# Mutating a nanobody against a bacteriocin-protection protein

The target is a bacterial bacteriocin-protection protein: MKKRKTLDLQTREQWRAWLGQYHDAETEIWLVFHKRHTGRTSIGYNDAVEEALCFGWIDSIIRRLDDDRYARKFTPRKPDSKWSTANRRRYAVLKARGQLAPPGLKRAPTARSGDAPRPSASAVPRYIERALRSSPSAWKYFEQLAPSYRRMYIAWIDSAKRPETKERRLREALGLLAAGRKLGLK

The starting nanobody, numbered sequentially along its chain: QVQLQESGGGLVQPGGSLRLSCAASGDFSSVYGVGWYRQAPGHQRELVAVKFTGYPPYYTESVKGRFTISRDNARKMVYLQMNSLKPEDTAVYYCNAFLVRRSRGSYESYNYWGQGTQVTVSS

Predicted structure:
Amino acid sequence: MKKRKTLDLQTREQWRAWLGQYHDAETEIWLVFHKRHTGRTSIGYNDAVEEALCFGWIDSIIRRLDDDRYARKFTPRKPDSKWSTANRRRYAVLKARGQLAPPGLKRAPTARSGDAPRPSASAVPRYIERALRSSPSAWKYFEQLAPSYRRMYIAWIDSAKRPETKERRLREALGLLAAGRKLGLK
Amino acid sequence: QVQLQESGGGLVQPGGSLRLSCAASGDFSSVYGVGWYRQAPGHQRELVAVKFTGYPPYYTESVKGRFTISRDNARKMVYLQMNSLKPEDTAVYYCNAFLVRRSRGSYESYNYWGQGTQVTVSS
């Protein structure tokens, strides 16, 4: 029986260090998670997925190790694998924050084959849509943008952590859209 | 084994600068990543900056453009240059070092923390 390579971590930075060193040398790794009753610290699942995406990796199956532990398998993402809605969102946020490493940039989501793009208006956060509709000229231009440019505006505004930053970005976006301009480098 | 000791904290006015230092002892050359975290009263410890060997550093959004992490392997030091300090930067700052070492048939992970240094930004 082939021995599984495992990694027992406390922080996402340790996981990022492993990925940075071994993402192109390994074909899989199993992250160990400690069950709640043990009181032991484990990397958070969302944090582990985010760092994996930064290096073009993805999680898959879960396996019980014993009464105290389980593990999740991580592997390189195949070029034509499907992207979940959640992982597309995570990737967009990570890209906007400048957290993607070169291998993660090379494994960007593509337009889903056979899937129609979701209407941008139905996917727009309510606070952003409300603000855009308050400016008819901004709303008109926004609706005319290609879906990718609409998503760039939304991601830039919605990725901000603080409410005051969201408001500043939203105000800037309204001005650019009203002037018929695309979002520049951010 | 790596041991970390921070210094350089203190009281500074808004807009001022501080340079935090973190002296390492032990096998610092094997460390793959270094970082700074901070914890304000009543808040969870948060990442401020991290530098991995072979990759550009990255920073939490609130400090981008103001803070610079650096590492001096010869002196076994990690630094955090903090410019344009704001009251919300007030916290205990922790130096962090970590490595993941390949062992035959497995991996070993290590995570080291200093005791922290206080930074207070107030007029």
């Amino acid at each position: 029986m082939k021995k599984r390579k495992t990694l027992d971590l406390q922080t996402r930075e340790q996981w990022r260090a492993w990925l940075g060193q071994y993402h192109d040398a390994e074909t899989e790794i199993w992250l160990v998670f400690h069950k709640r009753h043990t009181g032991r610290t484990s990397i958070g699942y969302n944090d582990a997925v985010e760092e994996a995406l930064c290096f073009g990796w993805i999680d898959s199956i879960i396996r019980r190790l014993d009464d105290d532990r389980y593990a999740r398998k991580f592997t390189p993402r195949k070029p034509d694998s499907k992207w979940s809605t959640a992982n597309r969102r995570r990737y967009a946020v990570l890209k906007a924050r400048g957290q993607l490493a070169p291998p993660g940039l090379k494994r960007a989501p593509t337009a889903r084959s056979g899937d129609a793009p979701r209407p941008s208006a139905s996917a727009v956060p309510r606070y952003i849509e409300r603000a855009l509709r308050s400016s008819p000229s901004a709303w008109k231009y926004f609706e005319q943008l290609a879906p990718s440019y609409r998503r760039m505006y939304i991601a830039w505004i919605d990725s901000a952590k603080r409410p005051e930053t969201k408001e500043r970005r939203l105000r800037e976006a309204l001005g650019l859209l009203a002037a018929g301009r695309k979002l520049g480098l951010k | 084994q790596v041991q970390l000791q921070e210094s350089g904290g203190g009281l500074v006015q808004p807009g001022g600068s501080l340079r935090l230092s973190c002296a390492a002892s032990g096998d610092f050359s094997s460390v793959y990543g270094v970082g700074w975290y901070r914890q304000a009263p009543g808040h969870q410890r948060e990442l401020v900056a991290v530098k991995f060997t072979g990759y550009p550093p990255y920073y939490t959004e609130s400090v981008k453009g103001r803070f610079t992490i650096s590492r001096d392997n010869a002196r076994k030091m990690v630094y955090l240059q903090m410019n344009s300090l704001k009251p919300e930067d007030t916290a205990v700052y922790y130096c962090n070092a970590f490595l993941v070492r390949r062992s035959r048939g497995s991996y070993e992970s290590y995570n080291y923390w200093g005791q922290g240094t206080q930074v207070t930004v107030s007029s």

All structures and binding outcomes here are computed rather than measured.

## G to D at position 105

G105, in the nanobody's CDR3 loop, grazes target K5. If I introduce aspartate, does predicted binding go down?

Result: Yes, it drops sharply.

No reliable bound arrangement emerges. The loop may need glycine's flexibility, though the contacts don't settle this.

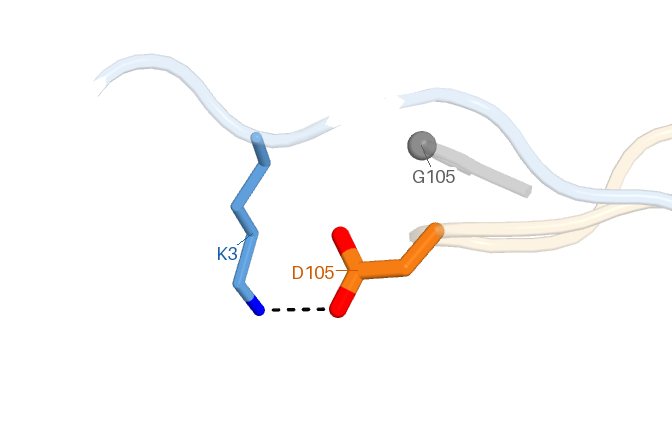
G to D at position 105 near target K3, with the old residue gray, the new one orange and target residues blue. Only one of the repeated predictions is pictured each time, with dashes for its possible hydrogen bonds; the text goes by what most predictions agree on, which may be fewer bonds.

## F to H at position 98

F98 in CDR3 rests against target E13 and A17. Is the histidine candidate predicted to be a poorer binder than the starting design?

Result: Yes, a much poorer one.

The complex becomes uncertain. Histidine's polar ring may fit badly here.

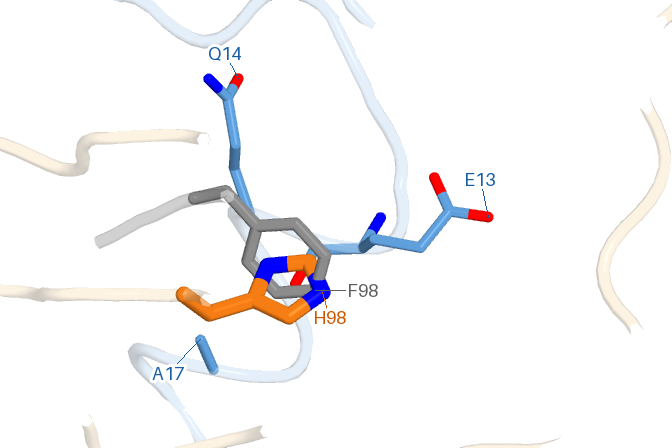
F to H at position 98, with target E13, Q14 and A17.

## Y to R at position 32

Y32 in CDR1 lies against target A17 and Q21. Does an arginine candidate retain, exceed or fall short of the starting design's predicted binding?

Result: It falls far short.

The nanobody cannot be placed confidently. A flexible, charged chain probably substitutes poorly for a flat ring against this target helix.

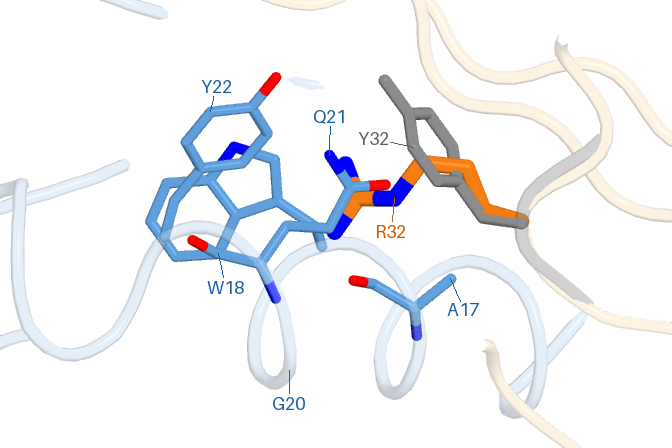
Y to R at position 32, overlaid on the earlier pose, with target A17, G20 and Q21.

## F to N at position 98

Back to F98 and its contacts with target E13 and A17. If I introduce asparagine, does modelled binding go down?

Result: No, it holds steady.

N98 only brushes those residues, but nanobody S109 gains a hydrogen bond to target Q14, which may compensate. Losing phenylalanine therefore cannot alone explain the histidine result. The starting design remains the current lead.

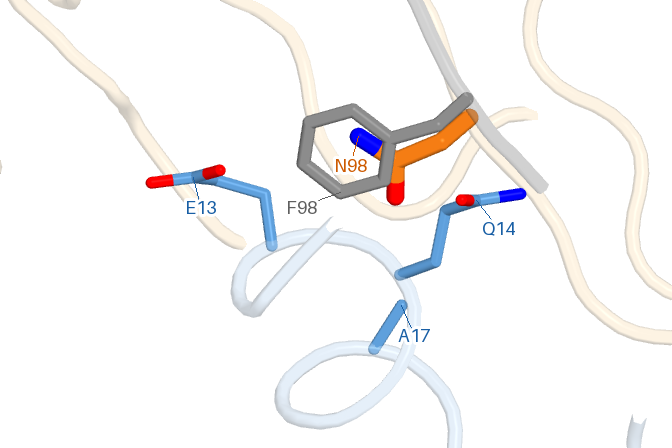
F to N at position 98, with target E13, Q14 and A17.

## S to I at position 106

S106 in CDR3 lightly touches target T6. Is the isoleucine candidate expected to bind more poorly than the current lead?

Result: Yes, far more poorly.

No dependable complex emerges. A bulkier, nonpolar side chain may crowd this part of the loop.

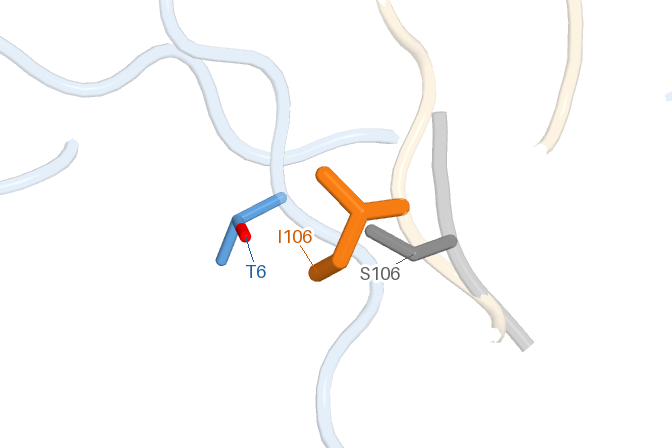
S to I at position 106, with target T6.

## G to T at position 33

G33 in CDR1 has no consistent target contact. Does a threonine candidate retain, exceed or fall short of the current lead's computed binding?

Result: It far exceeds it and becomes the current lead.

T33 just grazes target A17. Nanobody Y32 gains a hydrogen bond to the backbone of target G20, while nanobody Y37 loses its hydrogen bond to target E13 and F98 its packing there. With so little direct contact, threonine may help by settling CDR1 into a better position.

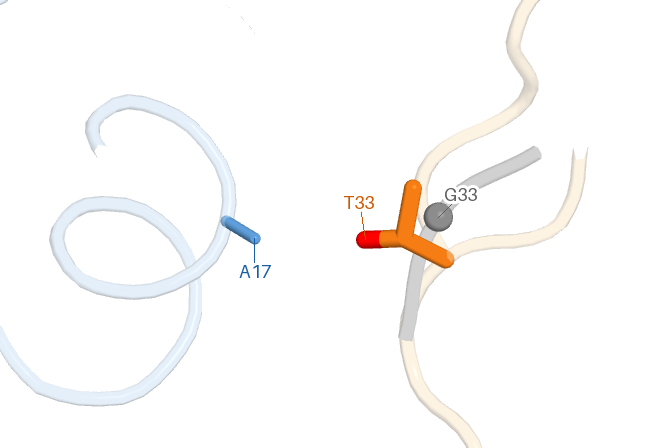
G to T at position 33, with target A17.

## V to I at position 100

V100 in CDR3 sits against target W18 and has a backbone hydrogen bond with target Q21. If I introduce isoleucine, does predicted binding go down?

Result: No, it holds steady, and valine stays.

I100 still meets W18 but lacks that hydrogen bond. The extra carbon seems to bring no net benefit.

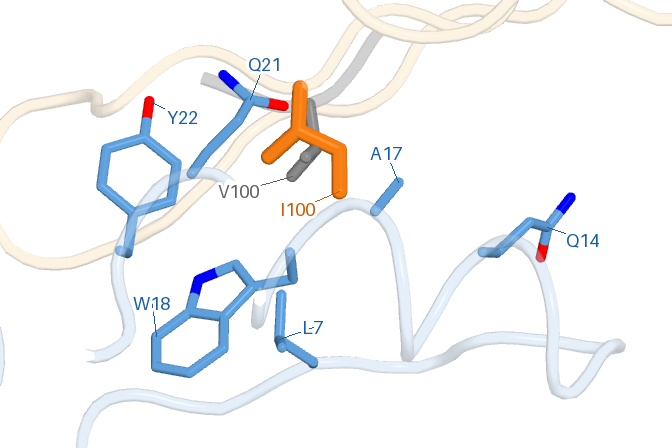
V to I at position 100, with target W18, Q21 and Y22.

## S to Q at position 109

S109 in CDR3 makes no lasting target contact. Is the glutamine candidate predicted to be a poorer binder than the current lead?

Result: No, a roughly equivalent one, and it is not carried forward.

Q109 hydrogen-bonds to the backbone of target D8, but nanobody Y32 and S106 lose their bonds to the target backbone at G20 and T6. Gain and losses plausibly cancel.

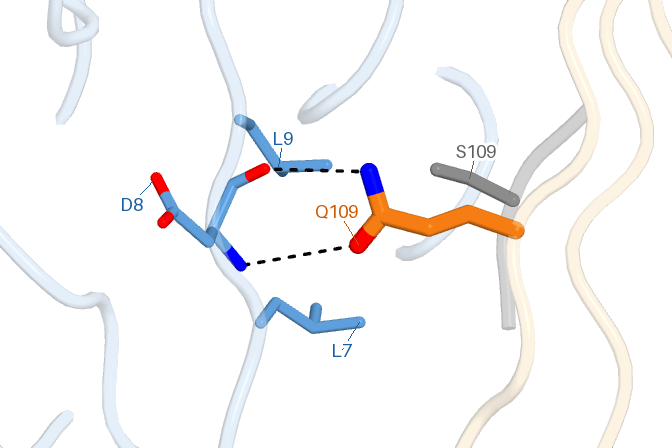
S to Q at position 109, with target L7, D8 and L9.

## Y to K at position 55

Y55 in CDR2 nestles against target G20, F55, A101 and P102. Does a lysine candidate retain, exceed or fall short of the current lead's modelled binding?

Result: It falls far short.

Its placement is unreliable. This largely nonpolar patch likely suits a broad ring better than a charged chain.

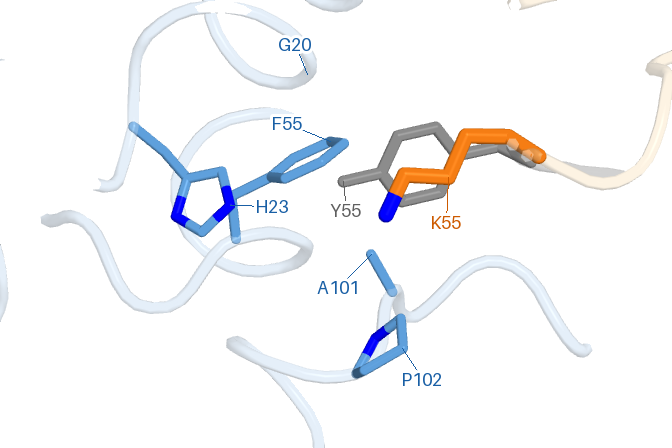
Y to K at position 55, overlaid on the earlier pose, with target G20, F55, A101 and P102.

## Y to F at position 107

Y107 in CDR3 sits among target L7, W18, Y22, E26 and I29, hydrogen-bonding to E26. If I introduce phenylalanine, does predicted binding go down?

Result: No, it goes up, and this candidate becomes the current lead.

F107 loses the hydrogen bond and trades L7 for target K5, keeping the other contacts. In this partly hydrophobic pocket, the hydroxyl's bond may not have repaid the cost of leaving water.

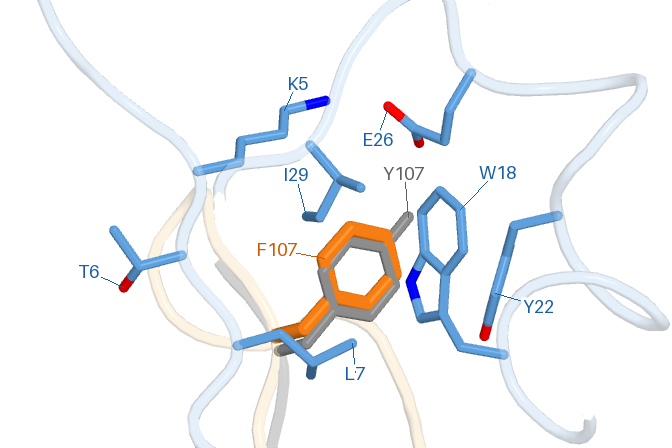
Y to F at position 107, with target K5, L7, W18, Y22, E26 and I29.

## F to L at position 107

Nanobody F107 now contacts target K5, W18, Y22, E26 and I29. Is the leucine candidate expected to be a poorer binder?

Result: Yes, much poorer.

No convincing bound structure appears. Hydrophobicity alone seems insufficient: tyrosine and phenylalanine both offer W18 and Y22 an aromatic ring, which leucine lacks.

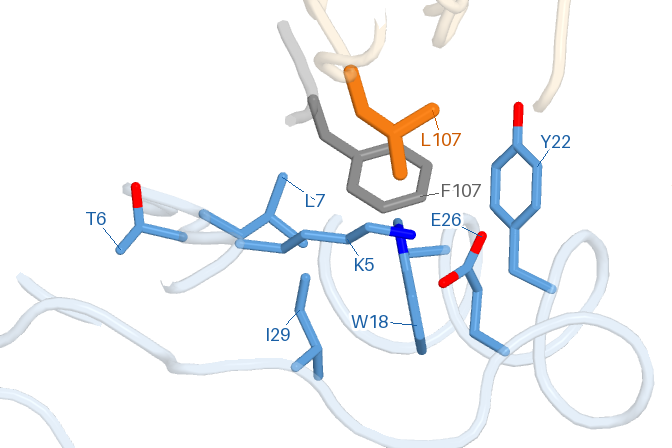
F to L at position 107, overlaid on the earlier pose, with target W18, Y22, E26 and I29.

## Y to R at position 58

Y58 in CDR2 only skims target E13. Does an arginine candidate retain, exceed or fall short of the current lead's predicted binding?

Result: It exceeds it and becomes the current lead.

R58 lies along target R16 and forms a salt bridge with target E51. These contacts apparently outweigh repulsion from the target's nearby R12 and R16.

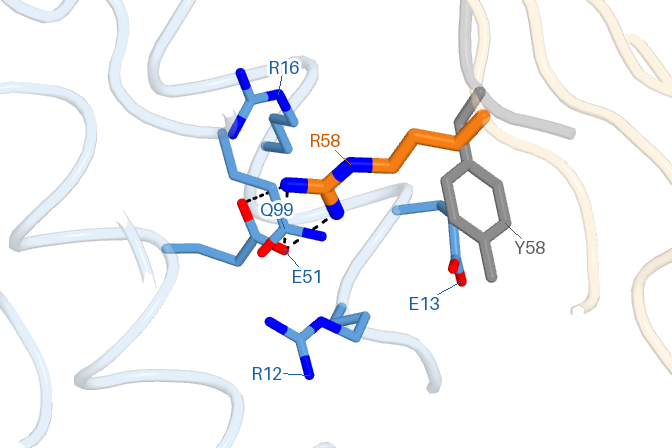
Y to R at position 58, with target R12, E13, R16 and E51.

## V to I at position 100, with F107 and R58 in place

Nanobody V100 still touches target W18, now with backbone hydrogen bonds to target Q21 and Y22. If I introduce isoleucine here, does computed binding go down?

Result: No, it again holds steady, and valine stays.

I100 keeps the W18 contact and Q21 bond. The Y22 bond goes, as does nanobody F107's contact with target K5, suggesting neither is decisive.

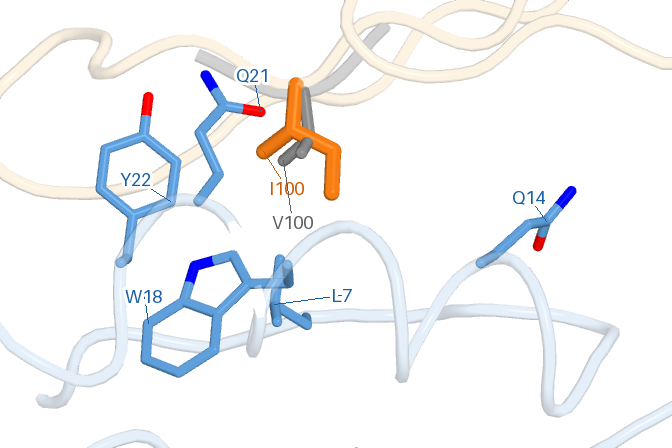
V to I at position 100, with target L7, W18, Q21 and Y22.

## Y to F at position 32

Nanobody Y32 covers target A17, G20 and Q21. Is the phenylalanine candidate predicted to be a poorer binder than the current lead?

Result: No, about equivalent, and tyrosine stays.

F32 meets the same residues. Together with the earlier arginine result, this suggests the ring matters more than its hydroxyl.

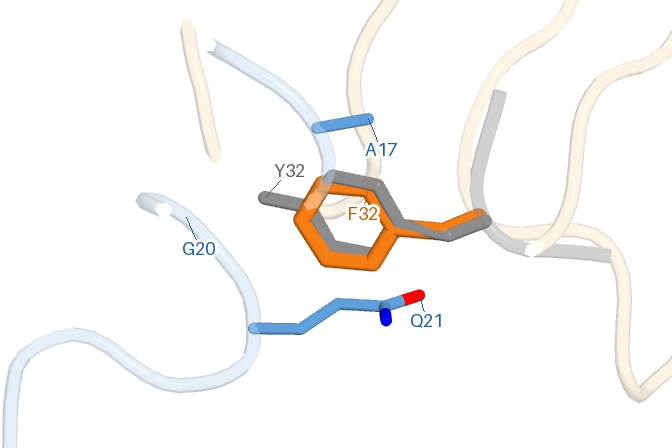
Y to F at position 32, with target A17, G20 and Q21.

## F to V at position 52

F52 in CDR2 spans target E13, R16 and A17. Does a valine candidate retain, exceed or fall short of the current lead's modelled binding?

Result: It falls short.

V52 reaches only R16. Nanobody L47 and F107 also lose contact with target E13 and L7 respectively, and nanobody S106 loses its bond to the backbone of target T6. The larger ring probably helps seat the whole interface.

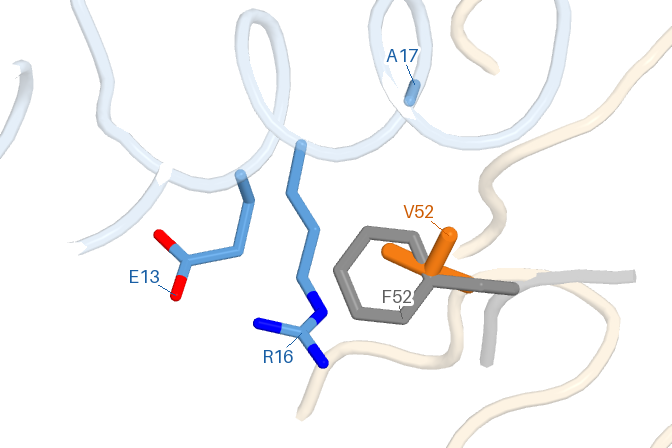
F to V at position 52, with target E13, R16 and A17.

## V to L at position 100

Nanobody V100 rests against target W18, with backbone bonds to target Q21 and Y22. If I introduce leucine, does predicted binding go down?

Result: No, it holds steady, and valine stays.

L100 touches target A17 and W18 but lacks those bonds. Nanobody S106 gains a hydrogen bond to target T6, while F107 loses contact with target K5. The site appears to accommodate several branched hydrophobic side chains.

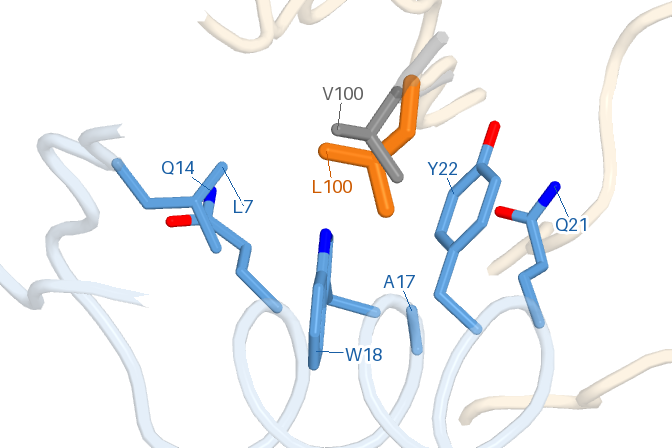
V to L at position 100, with target A17, W18, Q21 and Y22.

## The final design

The best design carries three mutations: G to T at position 33, Y to R at position 58 and Y to F at position 107. It is predicted to bind far better than the start, with a confidently modelled interface.

Its sequence: QVQLQESGGGLVQPGGSLRLSCAASGDFSSVYTVGWYRQAPGHQRELVAVKFTGYPPRYTESVKGRFTISRDNARKMVYLQMNSLKPEDTAVYYCNAFLVRRSRGSFESYNYWGQGTQVTVSS

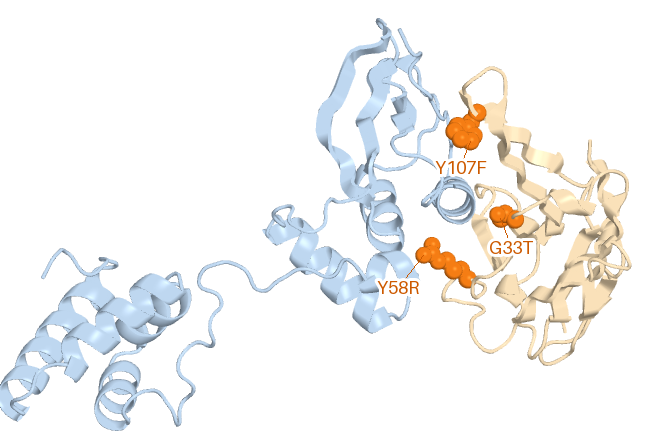
The final complex, with the target pale blue, the nanobody pale orange and the mutated side chains as orange spheres.

## What this target wants from a binder

The predictions favor aromatic rings at the nanobody's main contacts: tyrosine or phenylalanine at 32 against target A17, G20 and Q21, phenylalanine at 52 across target E13, R16 and A17, and tyrosine at 55 against target F55 and A101. At 107, beside target W18 and Y22, phenylalanine is preferred to tyrosine.

They also favor threonine at 33, perhaps for loop shape, and arginine at 58 within reach of target E51. Nanobody R102 forms a salt bridge with target E26, though no mutation tests it. Position 100 accepts valine, isoleucine or leucine against target W18.

The predictions disfavor swapping the rings at 32 and 55 for positive chains, or those at 52 and 107 for smaller aliphatic ones. They also argue against aspartate at 105, isoleucine at 106 and histidine at 98, although asparagine at 98 is tolerated.